# Nanobody substitutions against an Acinetobacter DUF3828 protein

Target, a DUF3828 domain-containing protein from Acinetobacter: MNFFYKSSLFATCLLISISSFSSDDLQINTIKEIYQLGKKLQQGDTLLQAYYDESLESAFHKLTVENAEDCPHMWYDSMWQSNDNEYNQKPSFTKVGQNLVRVKLAAYGNSSSKSVTYRLSCKSGVCKISDIIDINGSLKNQLVMQCQ

Starting nanobody, numbered sequentially along the chain: EVQLVESGGGVVQPGGSLRLSCAASGFDGELSLLYWYRQAAGIERELIASISFSSYPLYVDSVKGRFTISRDNSENTMYLQMNSLRAEDTGLYYCAKPVLKNDGGDVDFDDDDRVWGQGTLVTVSS

The two are predicted to dock like this:
Amino acid sequence: MNFFYKSSLFATCLLISISSFSSDDLQINTIKEIYQLGKKLQQGDTLLQAYYDESLESAFHKLTVENAEDCPHMWYDSMWQSNDNEYNQKPSFTKVGQNLVRVKLAAYGNSSSKSVTYRLSCKSGVCKISDIIDINGSLKNQLVMQCQ
Amino acid sequence: EVQLVESGGGVVQPGGSLRLSCAASGFDGELSLLYWYRQAAGIERELIASISFSSYPLYVDSVKGRFTISRDNSENTMYLQMNSLRAEDTGLYYCAKPVLKNDGGDVDFDDDDRVWGQGTLVTVSS
């Protein structure tokens, strides 16, 4: 057996270690970057759509134009939990389960503290949003059951 | 260590076009989210565009409709097509990526560390 073969295997392990962000690290950093970008650009759910996985995107694509204004999320920004284009609440990020990141939005002015939880699906170092969960439950389920 | 190298800057007249490239090398990180920034003389760098891992583009209002961001993940390269250039577009153009933190999910929202390229100069003058 060649010593360079052992060194090559060790280098492979080192490359894994160098790129060894855990799934939790990737999930939290993904959501944090989304919120930083959202604040800088003053954007909410339009930005989130860039990060949807296929299942969540499919649920949104099943919205019909004739029922769009009756859908409870038509006038509501899930990312900032607001009807009023409010992008000033400071987020904090917590792992709250496997593939779950909770965002707590600090109180701001007359707005109370709010929470929204993201379910993530990660593959090959890329995390996408598979569901958005708030006090009203799963957004994906609401889209399928209430907006179709 | 990831390195970012911009190219394609130059001198053009108003209304002209340029295409910038950002090549990534030294893989040990994620190419999930990439940015273009620009810096005019005496001003802080400003974000002008971003592109997600799904190639979803976002732009600030001042460049919407004139600039197009794209990426080719097989070449680890991001592009910025700049059309209808104006004098106020003059500046250094930087590509950037976020620095991921791996300390058990202990992230600070105010931490906006970036991996930066060296910049490529765009000059728009008649």

All structures and binding effects described here were computed, and none was measured in a laboratory.

Mutant 1. Proline in place of Ser52 and tyrosine in place of Arg114 gave a much worse predicted binder than the starting design. Ser52 in CDR2 had rested against target Tyr51, and Arg114 in CDR3 had formed a salt bridge with target Glu33. The mutant could not be placed reliably on the target. Tyrosine removed a like charge near target Lys40 but could not keep the salt bridge, and proline may have distorted CDR2, so either could have been responsible.

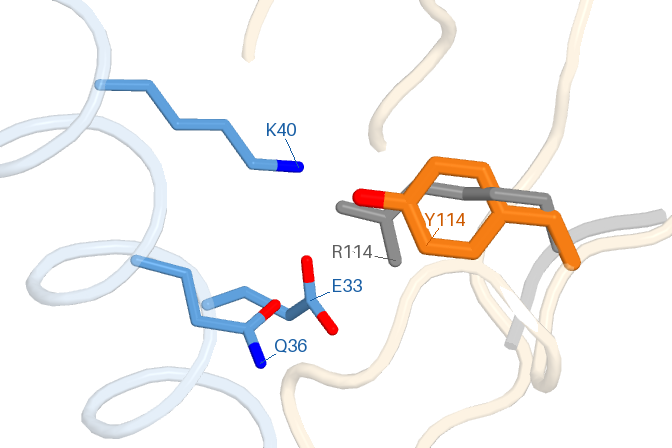
Tyrosine (orange) in place of Arg114 (gray), overlaid on the earlier pose, with target Glu33, Gln36 and Lys40 (blue). Throughout, dashed lines are the polar contacts of just the one model drawn; only those that persist from model to model count as bonds in the text.

Mutant 2. As a variant of the starting design, the mutant with arginine in place of both Tyr56 and Asp103 was a stronger predicted binder and became the running best. Tyr56 in CDR2 had contacted target Ala50. Arg56 kept that contact, lay against target Gln49, hydrogen-bonded to its backbone and formed a salt bridge with target Glu57. Position 103 in CDR3 only grazed target Asp25 before and after. Arg56 was therefore the likelier source of the gain, although the substitutions were not separated.

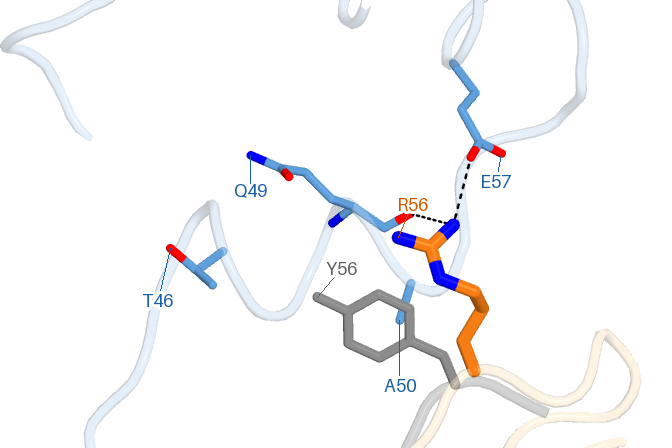
Arginine in place of Tyr56, with target Thr46, Gln49, Ala50 and Glu57.

Mutant 3. Methionine in place of Tyr35 was expected to bind far more loosely than the running best. This CDR1 tyrosine had hydrogen-bonded to Glu33 in a target helix, and no dependable complex emerged without it. Methionine lacks both the hydroxyl and the rigid ring that positions it, which may explain the loss.

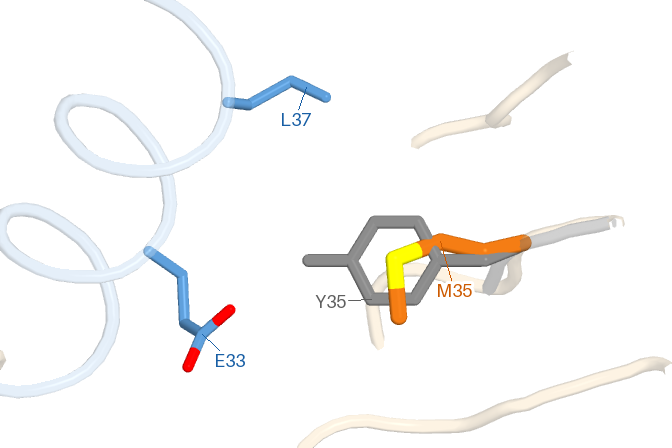
Methionine in place of Tyr35, overlaid on the earlier pose, with target Glu33 and Leu37.

Mutant 4. Tyrosine in place of Leu100 and glycine in place of Asp110 made a much worse predicted binder. In CDR3, Leu100 had nestled against target Phe21 and Asn29, while Asp110 had formed a salt bridge with target Lys90. The new arrangement was uncertain. Tyrosine may have been too bulky, and glycine both removed a charge and could have made the loop more flexible.

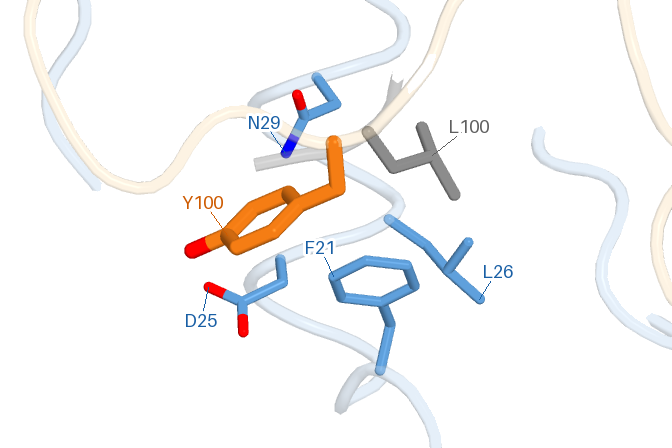
Tyrosine in place of Leu100, overlaid on the earlier pose, with target Phe21, Leu26 and Asn29.

Mutant 5. With leucine in place of Asn102 and asparagine in place of Asp111, the nanobody was a far weaker binder in the prediction. Asn102 had contacted target Phe21, and Asp111, also in CDR3, had made backbone hydrogen bonds with target Lys32 and Gln36. Such bonds need not depend on the side chain, and with no reliable model of the mutant complex, the contacts left the drop unexplained.

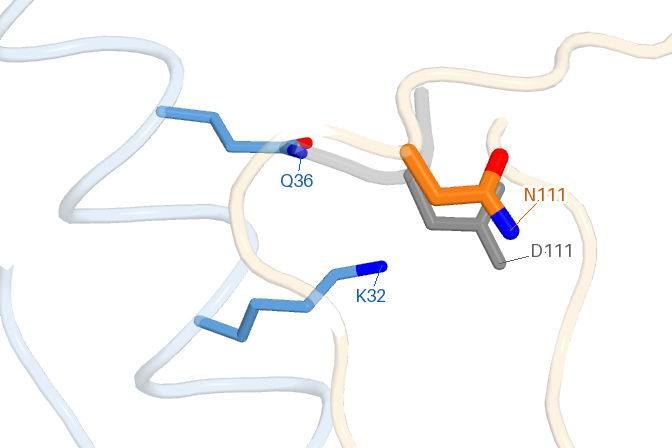
Asparagine in place of Asp111, with target Lys32 and Gln36.

Mutant 6. Proline in place of Ser32 and serine in place of Gly104 left computed binding far looser than that of the running best. Ser32 in CDR1 had touched target Val126, and the backbone of Gly104 in CDR3 had hydrogen-bonded to target Asp25. No clear binding mode remained. Adding proline and removing glycine both restrict backbone geometry, so either loop may have lost its shape.

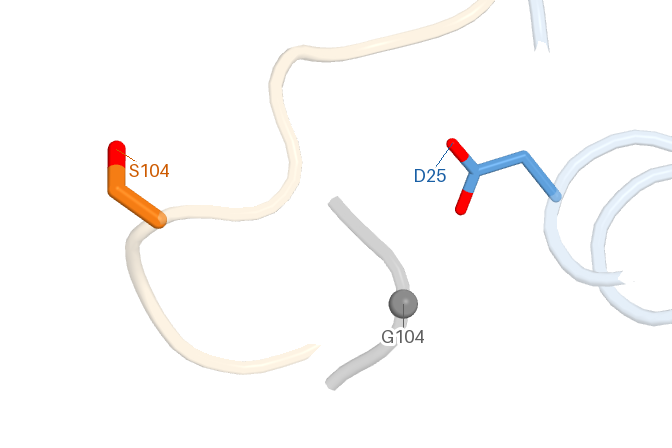
Serine in place of Gly104, overlaid on the earlier pose, with target Asp25.

Mutant 7. Serine in place of Glu30 gave a better predicted binder and was carried forward. At the edge of the interface, Glu30 in CDR1 had skimmed target Ser20, Phe21, Leu26 and Gly125, whereas serine just brushed target Val126. Elsewhere, binder Leu31 gained contact with target Val126 and binder Leu58 with target Tyr51, while Arg56 lost its salt bridge to target Glu57. The small, neutral side chain may have helped indirectly by letting other residues settle against the target.

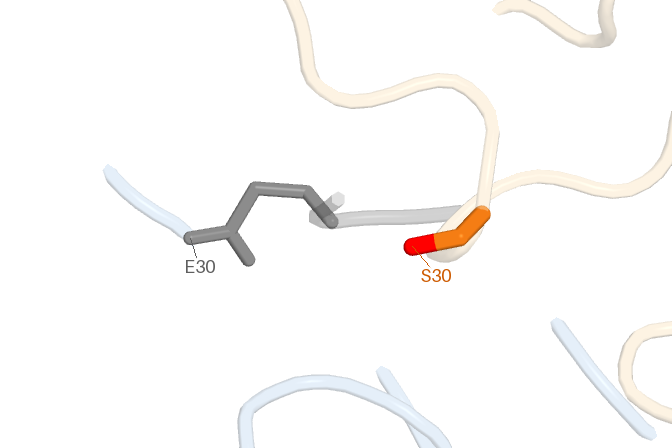
Serine in place of Glu30, with the old binder overlaid on the new pose and no target residue close enough to draw.

Mutant 8. As a variant of the running best, the mutant with glutamate in place of Phe109 and threonine in place of Arg114 was a much weaker predicted binder. Phe109 in CDR3 had sat among target Tyr35, Gln36, Lys39, Lys90, Pro91 and Phe93. Arg114 had paired with target Glu33 and hydrogen-bonded to target Gln36. The mutant's placement was unresolved. Despite the nearby lysines, glutamate probably replaced the ring's packing poorly, and threonine could not supply the salt bridge.

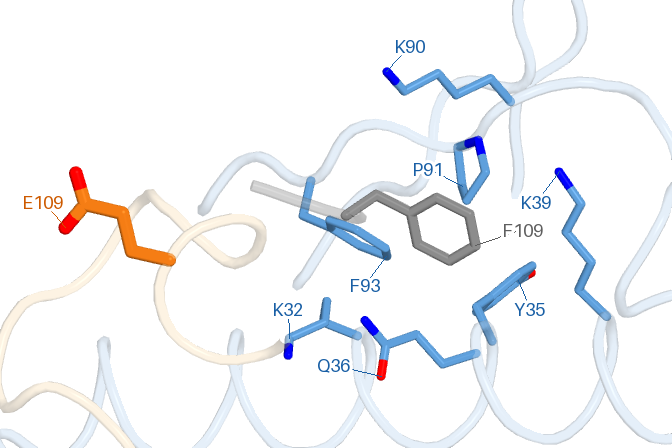
Glutamate in place of Phe109, overlaid on the earlier pose, with target residues including Tyr35, Lys90 and Phe93.

Mutant 9. Isoleucine in place of Lys101 and asparagine in place of Arg114 were expected to loosen binding greatly. Lys101 in CDR3 had bonded to target Asn29 through its backbone, whereas Arg114 had engaged target Glu33 through its charge. No trustworthy complex was obtained. Every mutant lacking Arg114 had fared badly, suggesting that this charge mattered, but each also carried another substitution.

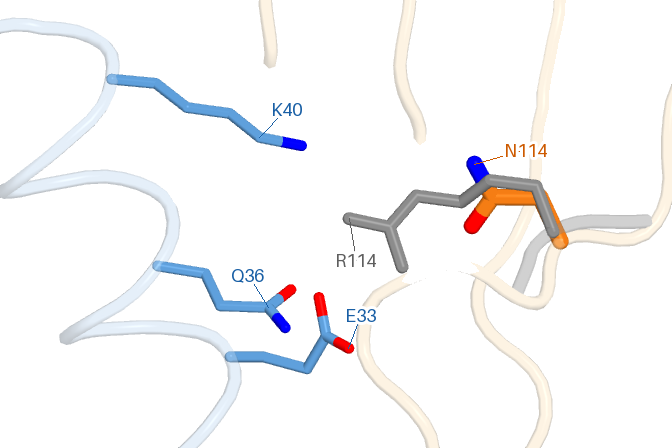
Asparagine in place of Arg114, overlaid on the earlier pose, with target Glu33, Gln36 and Lys40.

Mutant 10. Leucine in place of Asn102, this time alone, made a much worse predicted binder. Leucine still lay against target Phe21, and the only contact lost was between binder Leu58 and target Tyr51, which hardly explained so large a drop. The result did suggest that this leucine could have accounted for the outcome of mutant 5.

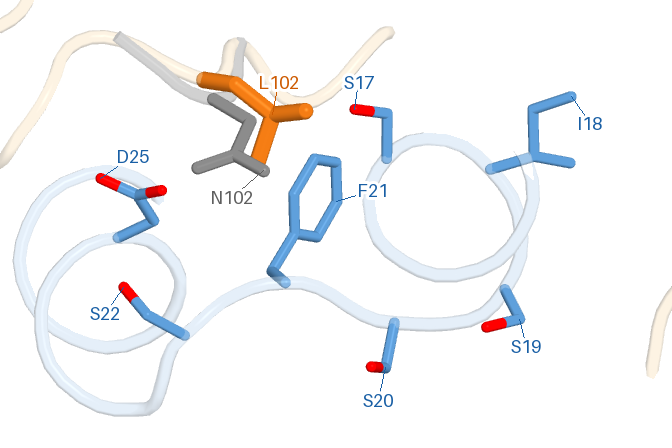
Leucine in place of Asn102, with target Ser17 through Ser22 and Asp25.

Mutant 11. With phenylalanine in place of Tyr35 and glutamine in place of Pro98, the nanobody was modelled as a far weaker binder. Tyr35 had hydrogen-bonded to target Glu33 and leaned on target Leu37, while Pro98 in CDR3 had rested against the same glutamate. The mutant had no well-defined position on the target. Phenylalanine kept the ring without the hydroxyl, consistent with a need for the hydrogen bond, though losing the proline could also have been responsible.

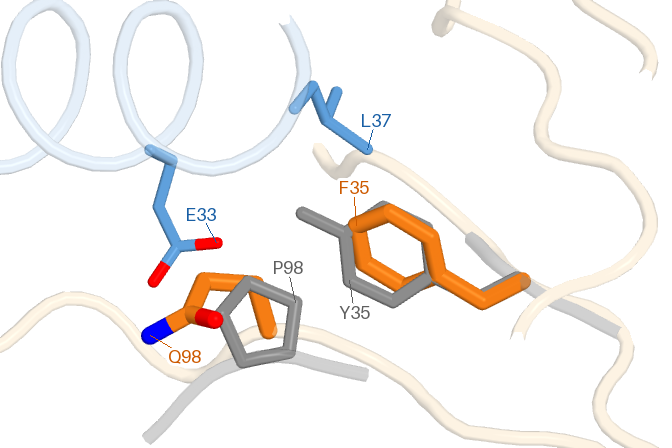
Phenylalanine in place of Tyr35 and glutamine in place of Pro98, overlaid on the earlier pose, with target Glu33 and Leu37.

Mutant 12. Serine in place of both Asn102 and Phe109 gave far looser predicted binding than the running best. The mutant's contacts could not be assigned with confidence. Serine was presumably too small to fill the ring's place beside target Tyr35, Pro91 and Phe93, but position 102, next to target Phe21, had already proved sensitive on its own.

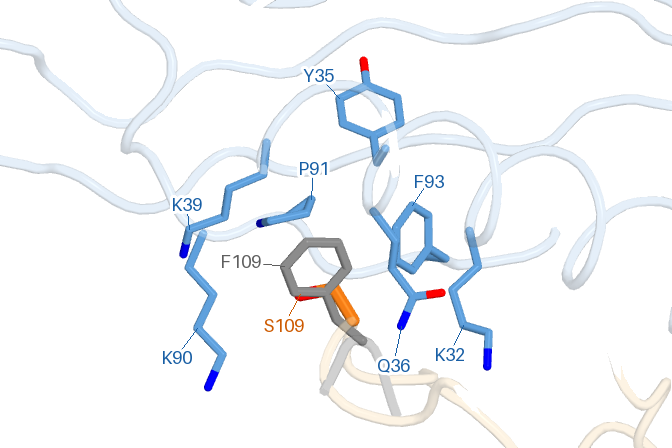
Serine in place of Phe109, with target residues including Tyr35, Pro91 and Phe93.

Mutant 13. Proline in place of Asn102 and phenylalanine in place of Val107 gave a worse predicted binder. Proline kept the contact with target Phe21. Further along CDR3, Phe107 kept valine's contacts with target Ile28 and Lys32 but not Phe93. Hydrogen bonds from binder Gly104 to target Asp25 and from binder Arg114 to target Gln36 disappeared, suggesting that the loop had shifted. New packing of Tyr35 against target Glu33 and a restored salt bridge from Arg56 to target Glu57 apparently did not compensate.

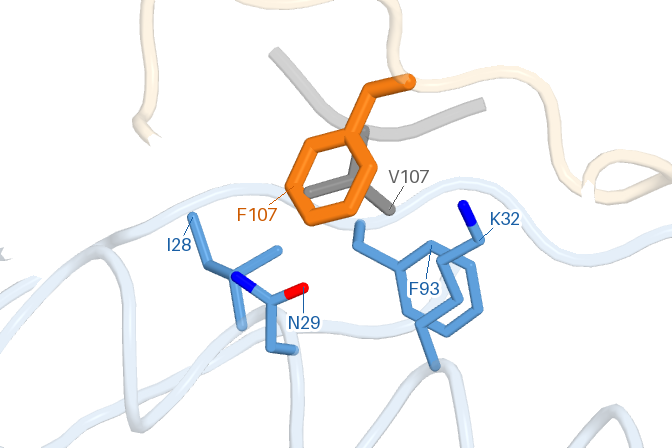
Phenylalanine in place of Val107, with target Ile28, Asn29, Lys32 and Phe93.

Mutant 14. As a variant of the running best, the mutant with leucine in place of Ser52 and tryptophan in place of Asp108 was a far weaker predicted binder. Ser52 had fitted against target Ala50 and Tyr51, hydrogen-bonding to the Ala50 backbone, while Asp108 in CDR3 had scarcely reached target Lys32. The nanobody now docked differently, with Leu52 against target Met74 and Trp108 grazing target Trp75. Leucine could not replace serine's hydroxyl, and either larger side chain may have disfavored the original fit.

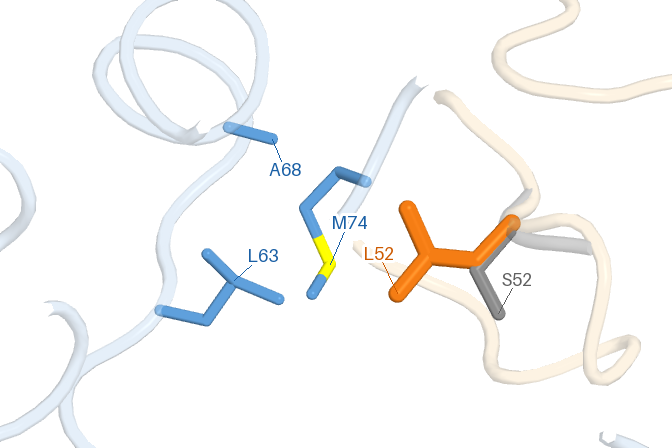
Leucine in place of Ser52, with the old binder overlaid on the new pose beside target Leu63, Ala68 and Met74.

Mutant 15. Glycine in place of Arg56 was expected to bind much more loosely than the running best. Even without its salt bridge, Arg56 had lain along target Gln49 and Ala50 and hydrogen-bonded to the Gln49 backbone. Glycine yielded no convincing complex, perhaps because it removed those contacts and made CDR2 more flexible.

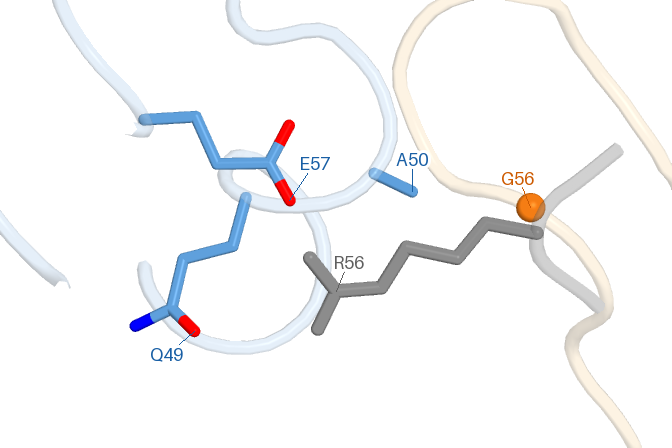
Glycine in place of Arg56, overlaid on the earlier pose, with target Gln49, Ala50 and Glu57.

Mutant 16. Asparagine in place of Ser54 and phenylalanine in place of Leu58 gave a better predicted binder, and both CDR2 substitutions were kept. Asn54 retained serine's hydrogen bond to target Lys128 and added bonds to the backbone of target Ala50 and Tyr52. Phe58 stayed against target Leu41 and Leu47, trading target Tyr51 for Thr46 and Ala50. Elsewhere, binder Leu33 and Val107 gained packing contacts, while binder Leu31, Leu47 and Arg56 lost some. The longer polar side chain, the broader hydrophobic ring or both may have produced the gain.

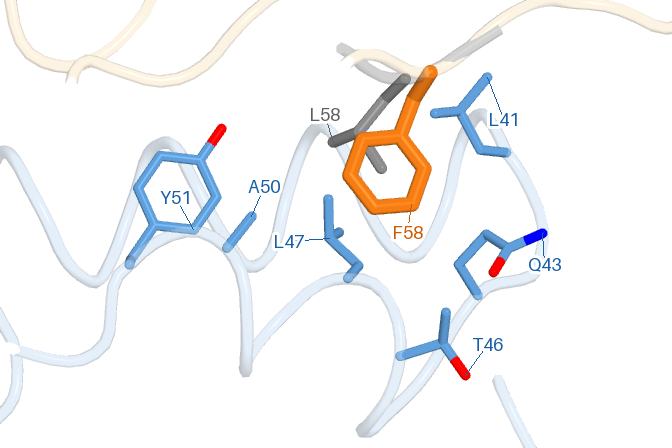
Phenylalanine in place of Leu58, with target residues including Leu41, Thr46, Leu47 and Ala50.

Mutant 16 was the best design overall, carrying Ser30, Asn54, Arg56, Phe58 and Arg103. It was predicted to bind far better than the starting design, with moderate confidence in the modelled interface.

Final nanobody: EVQLVESGGGVVQPGGSLRLSCAASGFDGSLSLLYWYRQAAGIERELIASISFNSRPFYVDSVKGRFTISRDNSENTMYLQMNSLRAEDTGLYYCAKPVLKNRGGDVDFDDDDRVWGQGTLVTVSS

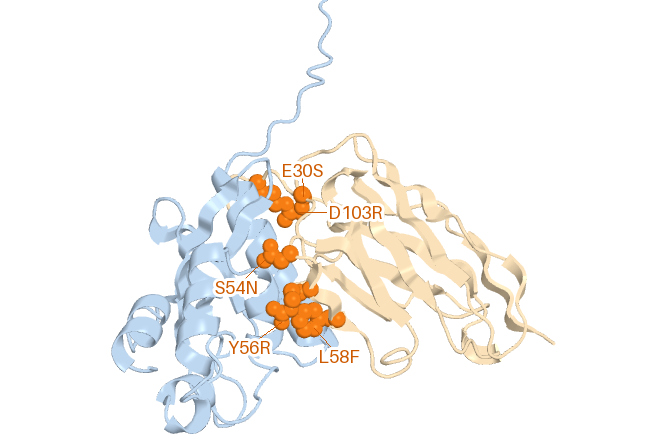
The final complex, with the target pale blue, the binder pale orange and side chains that differ from the start as orange spheres.

The predictions favored preserving the contacts of CDR3 and Tyr35 with the target's helical stretch from Asp25 to Lys39 and its surroundings. On the binder, that meant an aromatic ring at 109, aliphatic side chains at 100 and 107, asparagine at 102, glycine at 104 and an acid at 110 facing target Lys90. Binder Tyr35, Pro98 and Arg114 supplied a hydroxyl, packing and a positive charge around target Glu33. Of these positions, only 35 and 102 were changed alone, so the case for the others was less direct.

The predicted gains came with a small, neutral residue at binder position 30 and with a CDR2 that engaged the target more fully. That loop offered hydrogen-bond donors at 52, 54 and 56 near the target backbone from Gln49 to Tyr52, and an aromatic ring at 58 against target Leu41 and Leu47. The predictions most clearly disfavored methionine at binder position 35, glycine at 56 and leucine at 102. Paired substitutions also argued against proline or leucine at 52, a small or acidic residue at 109, and loss of the positive charge at 114.